Tuning a nanobody against an Actinomycetes nucleotidyltransferase domain protein

The target, a nucleotidyltransferase domain-containing protein from an Actinomycetes bacterium: MAVREKYRGIARLPADWRERLTELPSVCAEHGVDLLYLFGSAARMLEGEGIPEDLDLAYVAAPRSDFFGFAQALSRVLRSDRVDLVDLDAASPVFAFEVVRTGRLLYRRSVERENAFELALTGRYRDEVVRLRRWAGWRTGGERCGPA

The starting binder, a 126-residue nanobody: QVQLVESGGGLVQAGGSLRLSCAVSGRTPVNNARGWFRQAPGKEREFVATILWIGGKTLYADSVKGRFTISRDTAKNMVFLQMNSLKIEDTALYYCAVHEPVGRLRPMSPEDDLYWGQGTQVTVSS

Predicted structure:
């Protein structure tokens, strides 16, 4: 994790940041958010001690969610602007897969919704990996198939 | 799929101690509460204790306060109920439960949207 220059001059996260996570499910419900994940350094220290530099949050929402409205509500409940929020449907499949694989689930609307998203993401991930391998093979001058 | 398996029940003399364990399998949000209920024959399930998974704050029914201790092992995804100074009135089928989402610490209710185990029998003899 890299220290973010964008938080320079912004007060640190409150010492009770872990307890404030318990308030996030209601914010999700109010904003049509179906899934919420914690990732990054905060996720790694969740059971430990200390205050991370920021909270990295990633979400999946119903169609037409309000990103900025949700971000503002999260900042208010967390009492901090040190919140980095990612829309997993807009993120690359590789990044989203890593968040789901290594992150900590904070909220789900239902087991069924979580399963549906993660199954679809696995497909998107495999397609992206295939695309990246073709790109890498083309650049390295491996076996060239040439224009057909 | 969330599954809960209780263990550690049995027969114990009044004044004795017993420790219940509950293993949770399947993925749950880390924002959950876990707890214990009990049901004596002919009675409704009653709340015994709850613990918030993040932070570990606890809450007890008045009838067990000072005698029972709920605890958790986050690495093993387990919750425990240490029962001391057992009374005949503690005889019941003890259920582990998981509540998600959780907002604040409060007594769990059977009407909450809970995941349940099948229960473990505790019998206290004189």

The target's site combines helical residues from Arg18 to Ser26, a strand from Arg104 to Arg108, the loop residues Leu46 and Glu47, and a further helical patch including Glu114 and Glu118. Numbering runs sequentially along each chain, not by an antibody scheme. Every structure and binding effect here is computed, not measured.

Each round makes one edit to the running best, which begins as the starting nanobody.

1. Does the binder bind the target better with Thr28→Ser? No, it is predicted to bind worse. This CDR1 residue only grazes the target's Arg108, with or without threonine's methyl group. The changes lie elsewhere: the binder's Pro29 gains the target's Tyr107, while its Val30 and Thr74 lose the target's Leu46 and Glu47. The smaller side chain may let the loop settle differently.

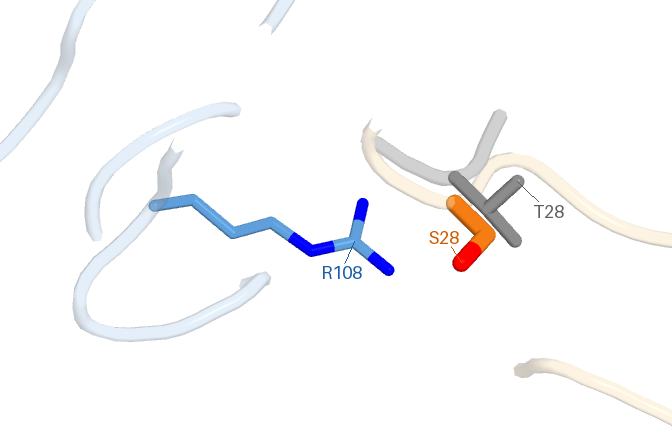
Thr28→Ser beside the target's Arg108, with the old side chain in gray, the new one in orange and target residues in blue. Each close-up shows one of several predicted models, with close polar atoms joined by dashes; the text goes by what most predictions agree on, which may be fewer bonds.

2. Does binding rise after Pro101→Gly? No, predicted binding falls sharply. In CDR3, the proline rests against the target's Pro25, whereas the glycine variant has no reliable placement on the target. Glycine removes a nonpolar ring and frees the backbone, and either could be costly.

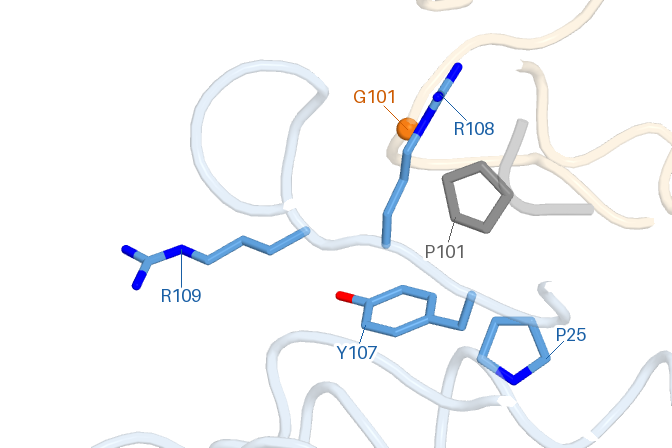
Pro101→Gly laid onto the earlier design's pose, with the target's Pro25, Tyr107, Arg108 and Arg109.

3. Would Lys57→Asp give the target a stronger partner than the running best? No, a weaker one, by prediction. The CDR2 lysine forms a salt bridge with the target's Glu19, and with aspartate the complex cannot be modelled with confidence. Replacing an attraction with two neighboring negative charges is a plausible cause.

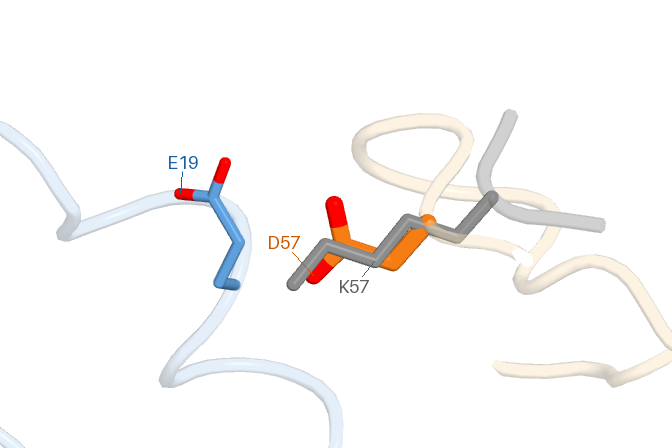
Lys57→Asp near the target's Glu19.

4. Would the Pro101→Val variant bind more weakly than the running best, or more strongly? More weakly, the prediction says. Valine could in principle cover the target's Pro25 as proline does, but no dependable pose emerges. With glycine also losing, the ring's shape or its restraint on CDR3 seems to matter beyond simple greasiness.

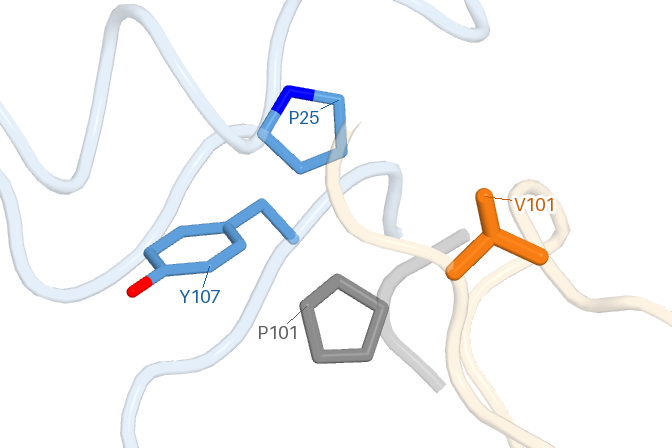
Pro101→Val with the target's Pro25 and Tyr107.

5. Tighter or looser binding after Thr28→Leu? Tighter, as modelled, and Leu28 is carried forward in the new running best. Like threonine, leucine only brushes the target's Arg108, and the binder's Gly103 even loses its backbone hydrogen bond to the target's Thr22. The contacts don't explain the gain.

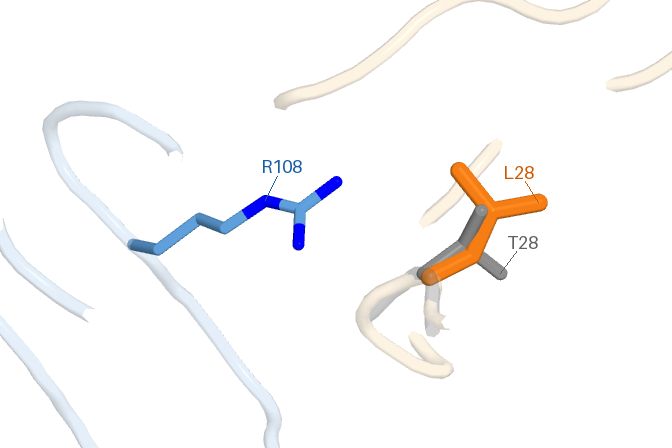
Thr28→Leu next to the target's Arg108.

6. Is the Arg27→Tyr variant worse at binding than the running best? No, they are predicted to be comparable, and Arg27 stays. Tyrosine keeps this CDR1 position's backbone hydrogen bond to the target's Arg108 but gives up salt bridges to Glu114 and Glu118. Those bridges may be worth less than they look, as is common for charge pairs exposed to water.

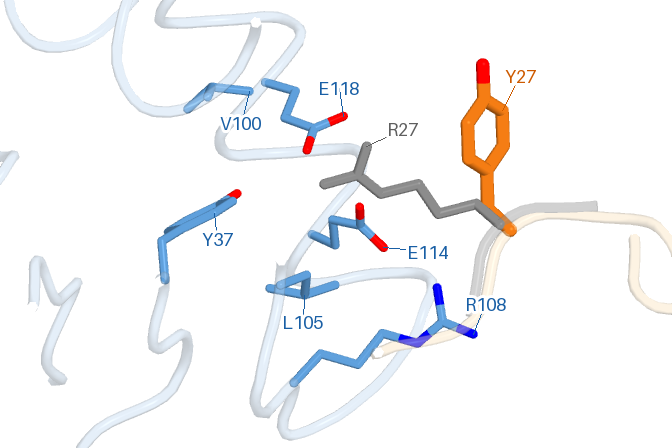
Arg27→Tyr among target residues including Arg108, Glu114 and Glu118.

7. Does the binder do better with Gly103→Phe? No, its computed binding is far worse. This CDR3 glycine sits just within reach of the target's Thr22, and the phenylalanine variant finds no convincing pose. A large ring may crowd the helix or disturb a loop shape that glycine allows.

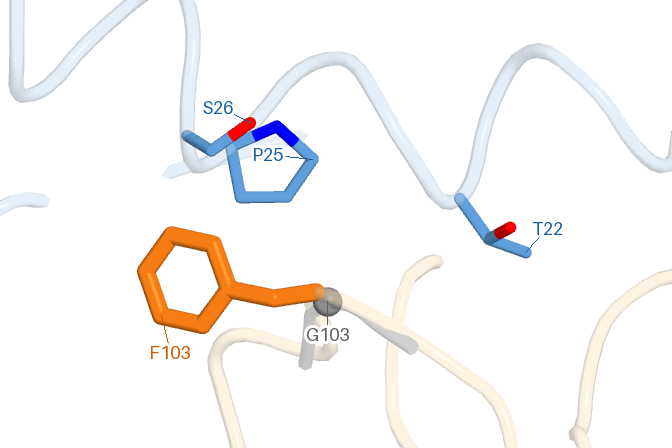
Gly103→Phe by the target's Thr22, Pro25 and Ser26.

8. Does binding rise after Gly103→Tyr? No, it is expected to fall. Tyrosine does find a place against the target's Pro25 and Ser26, where glycine only skims Thr22. Yet both aromatic edits lose, which suggests that accommodating a ring here costs more than its contacts repay.

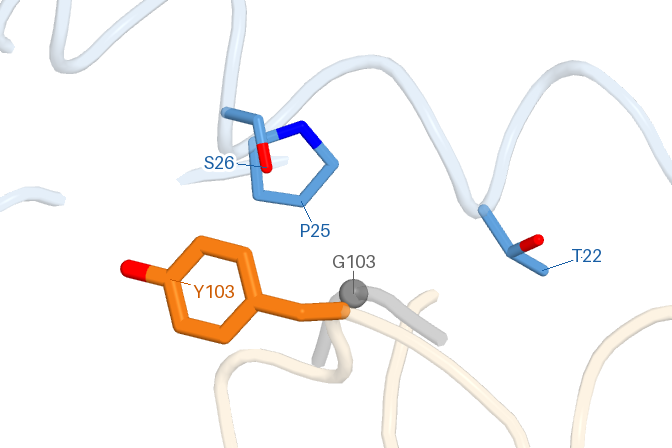
Gly103→Tyr by the target's Thr22, Pro25 and Ser26.

9. Does Asn31→Val give the target a stronger partner? Yes, a stronger one is predicted, and Val31 joins Leu28 in the running best. In CDR1, the asparagine touches the target's Leu106 and hydrogen-bonds to the backbone of Leu21 and Leu106. Valine gives up those bonds and nestles against Thr22, Pro25 and Leu106. This largely nonpolar spot between helix and strand probably suits a hydrocarbon better than an amide, which must shed water to enter.

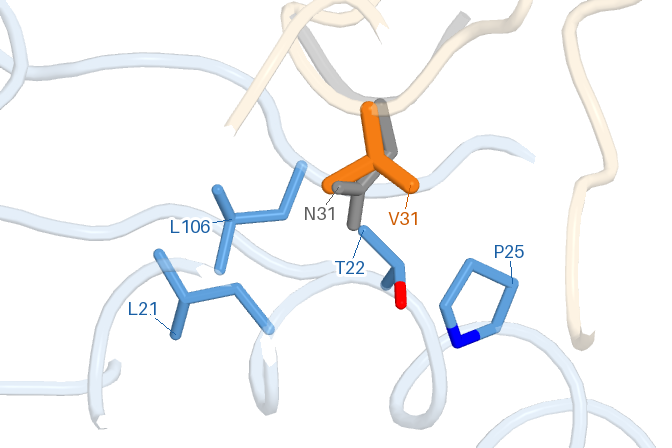
Asn31→Val amid the target's Leu21, Thr22, Pro25 and Leu106.

10. Would the Leu28→Gly variant bind more weakly or more strongly? More weakly, as computed. Glycine skims the target's Leu105 as well as Arg108, and the binder's Pro29 picks up Tyr107. However, its Val30 loses the target's Leu106 and its Ile54 loses Leu21. As with serine, a small residue here appears to shift how the binder sits.

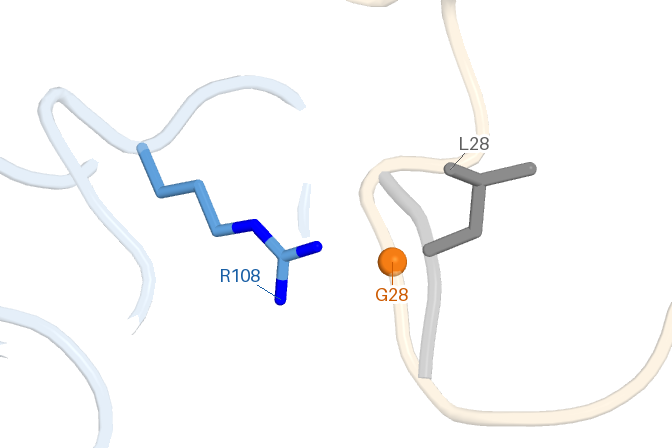
Leu28→Gly beside the target's Arg108.

11. Tighter or looser after Leu28→Lys? Much looser, in the prediction. Leucine's light contact with the target's Arg108 gives way to a complex with no trustworthy pose. Lysine is large but positive, so repulsion from that arginine may be responsible.

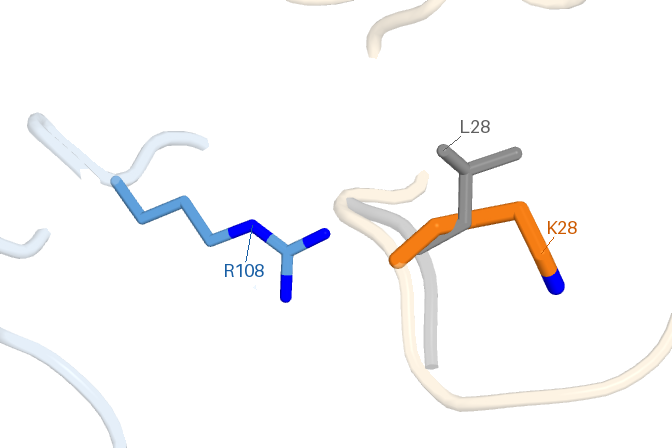
Leu28→Lys beside the target's Arg108.

12. Is the Pro29→Ile variant worse at binding than the running best? Yes, it is predicted to be far worse. The CDR1 proline lies along the target's Leu105, Leu106 and Arg108, and isoleucine keeps these while adding Tyr107. But the binder's Val30 loses the target's Leu106, Val31 loses Pro25, and Ile54 loses Leu21. A local gain seems to come at the expense of the wider fit.

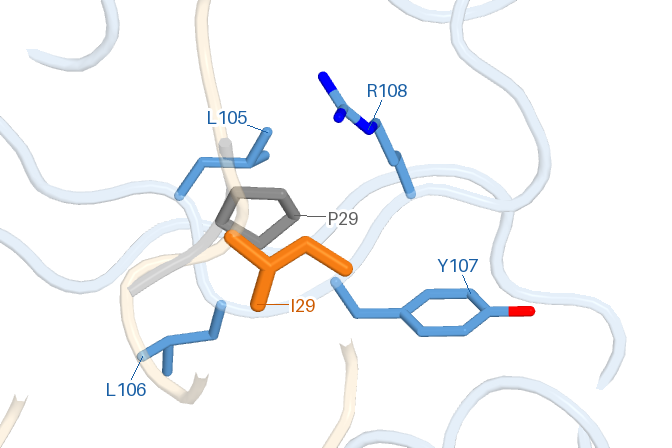
Pro29→Ile along the target's strand from Leu105 to Arg108.

13. Does the binder bind better with Pro29→Met? No, modelled binding is far worse. Methionine also adds the target's Tyr107 to proline's contacts, while the binder's Val31 parts from Leu106 and its Ile54 from Leu21. A flexible, unbranched side chain is apparently no substitute for the ring either.

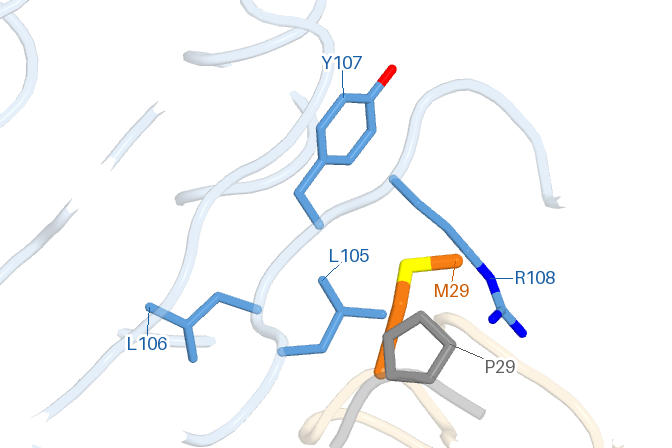
Pro29→Met along the target's strand from Leu105 to Arg108.

14. Does binding rise after Val31→Ala? No, it is predicted to stay about level, so Val31 remains. Alanine keeps the target's Leu106 but no longer reaches Thr22 or Pro25. The binder's Pro29 gains Tyr107 and its Val30 loses Leu106. This suggests that valine's advantage over asparagine owes more to removing the polar amide than to extra packing.

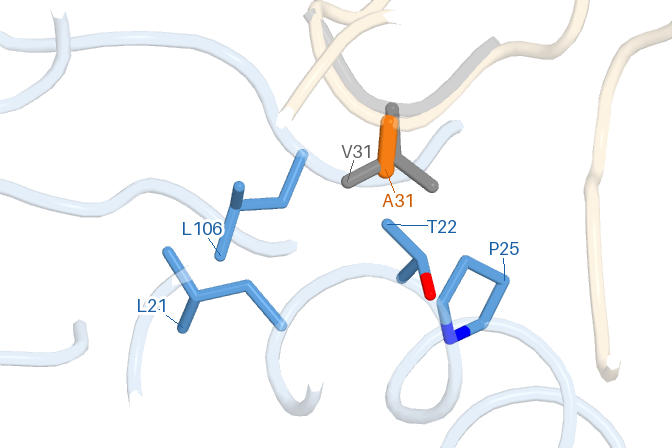
Val31→Ala amid the target's Leu21, Thr22, Pro25 and Leu106.

15. Would Pro29→Asp make a stronger partner for the target? No, a far weaker one is expected. Proline's seat on the target's strand is replaced by no credible pose at all. Although the target's Arg108 is nearby, aspartate would bring a charge up against Leu105 and Leu106 and also remove the backbone restraint.

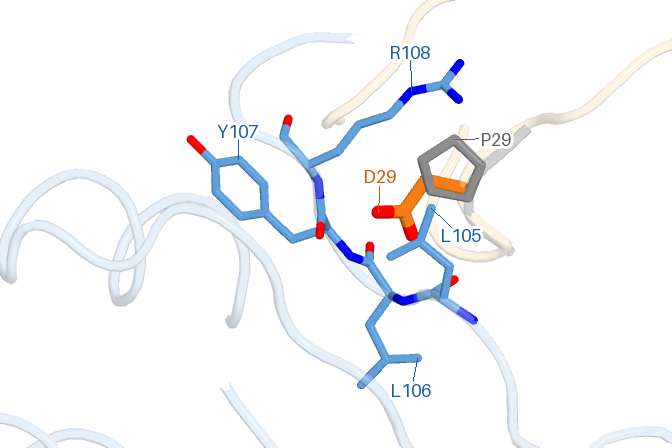
Pro29→Asp laid onto the earlier design's pose, with the target's Leu105 to Arg108.

16. Would the Pro29→Leu variant bind more weakly or more strongly? Far more weakly, by prediction. Leucine trades the target's Leu106 for Tyr107. The binder's Val30 and Val31 also lose Leu106, Val31 loses Pro25, and its Arg27 moves close to the like-charged Arg108 of the target. New contacts from the binder's Leu52 to Glu19 and Thr22 don't compensate. Taken together, the edits here suggest that proline holds CDR1 in a shape that seats its neighbors.

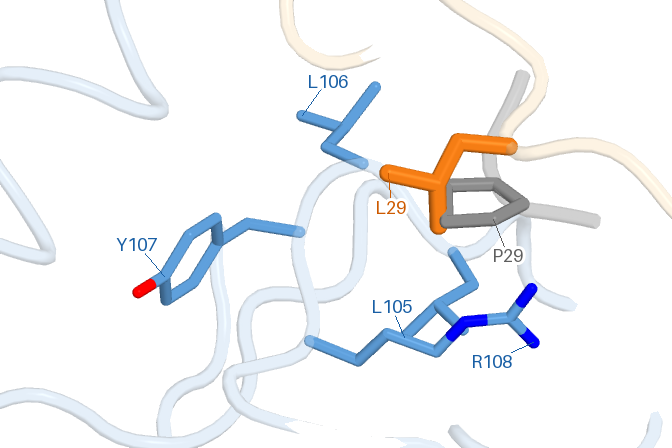
Pro29→Leu along the target's strand from Leu105 to Arg108.

17. Tighter or looser binding after Val30→Thr? Looser, as computed. This CDR1 valine sits against the target's Leu46, Arg104 and Leu106 and shares a backbone hydrogen bond with Leu105. Threonine keeps that bond and adds another to Leu105's backbone, but loses the packing. Since the two side chains are nearly the same shape, the spot probably prefers a methyl to a hydroxyl.

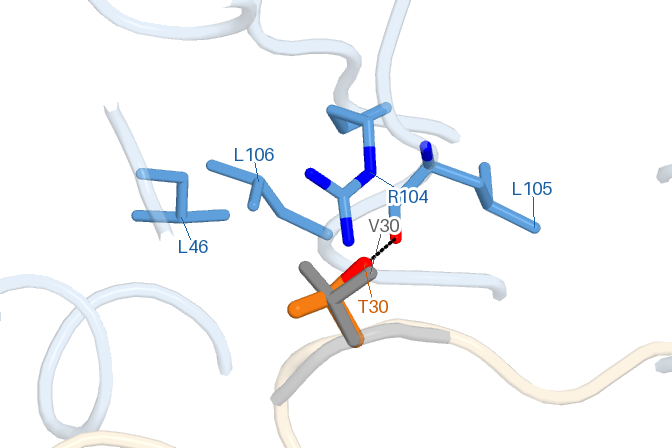
Val30→Thr with the target's Leu46, Arg104, Leu105 and Leu106.

The overall best carries Thr28→Leu + Asn31→Val. It is predicted to bind far better than the start, with moderate confidence in the modelled interface.

Its sequence: QVQLVESGGGLVQAGGSLRLSCAVSGRLPVVNARGWFRQAPGKEREFVATILWIGGKTLYADSVKGRFTISRDTAKNMVFLQMNSLKIEDTALYYCAVHEPVGRLRPMSPEDDLYWGQGTQVTVSS

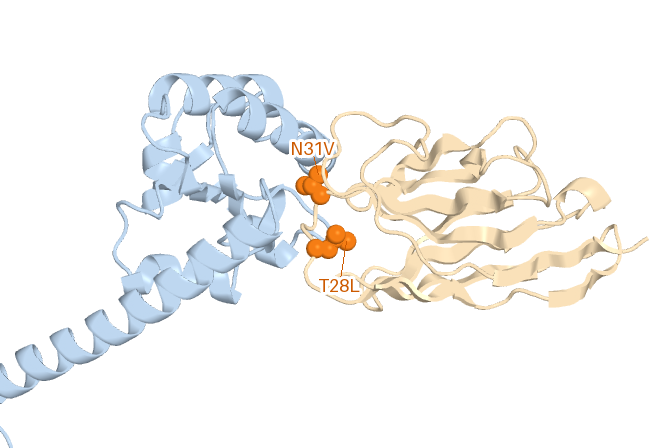
The final complex, with the target in pale blue, the binder in pale orange and the side chains that differ from the start as orange spheres.

So what does this target want? The predictions favor a compact, nonpolar CDR1 laid along its strand from Arg104 to Arg108. On the binder, that means proline at 29, valine at 30 with its backbone bond to the target's Leu105, and a small nonpolar residue at 31, either valine or alanine. Leucine is the best residue tried at 28, despite its slight contact, while position 27 accepts arginine or tyrosine.

Around that core, the binder's Ile54 covers the target's Arg18, Leu21, Thr22 and Leu46, its Thr74 meets Glu47, and its Glu100 pairs with Arg108, though none of these was varied. The predictions also favor keeping the binder's Lys57, Pro101 and Gly103, even though they are not among the final model's main contacts. They count against replacing either proline, against serine, glycine or lysine at 28, polar side chains at 30 or 31, aspartate at 57, and aromatic rings at 103.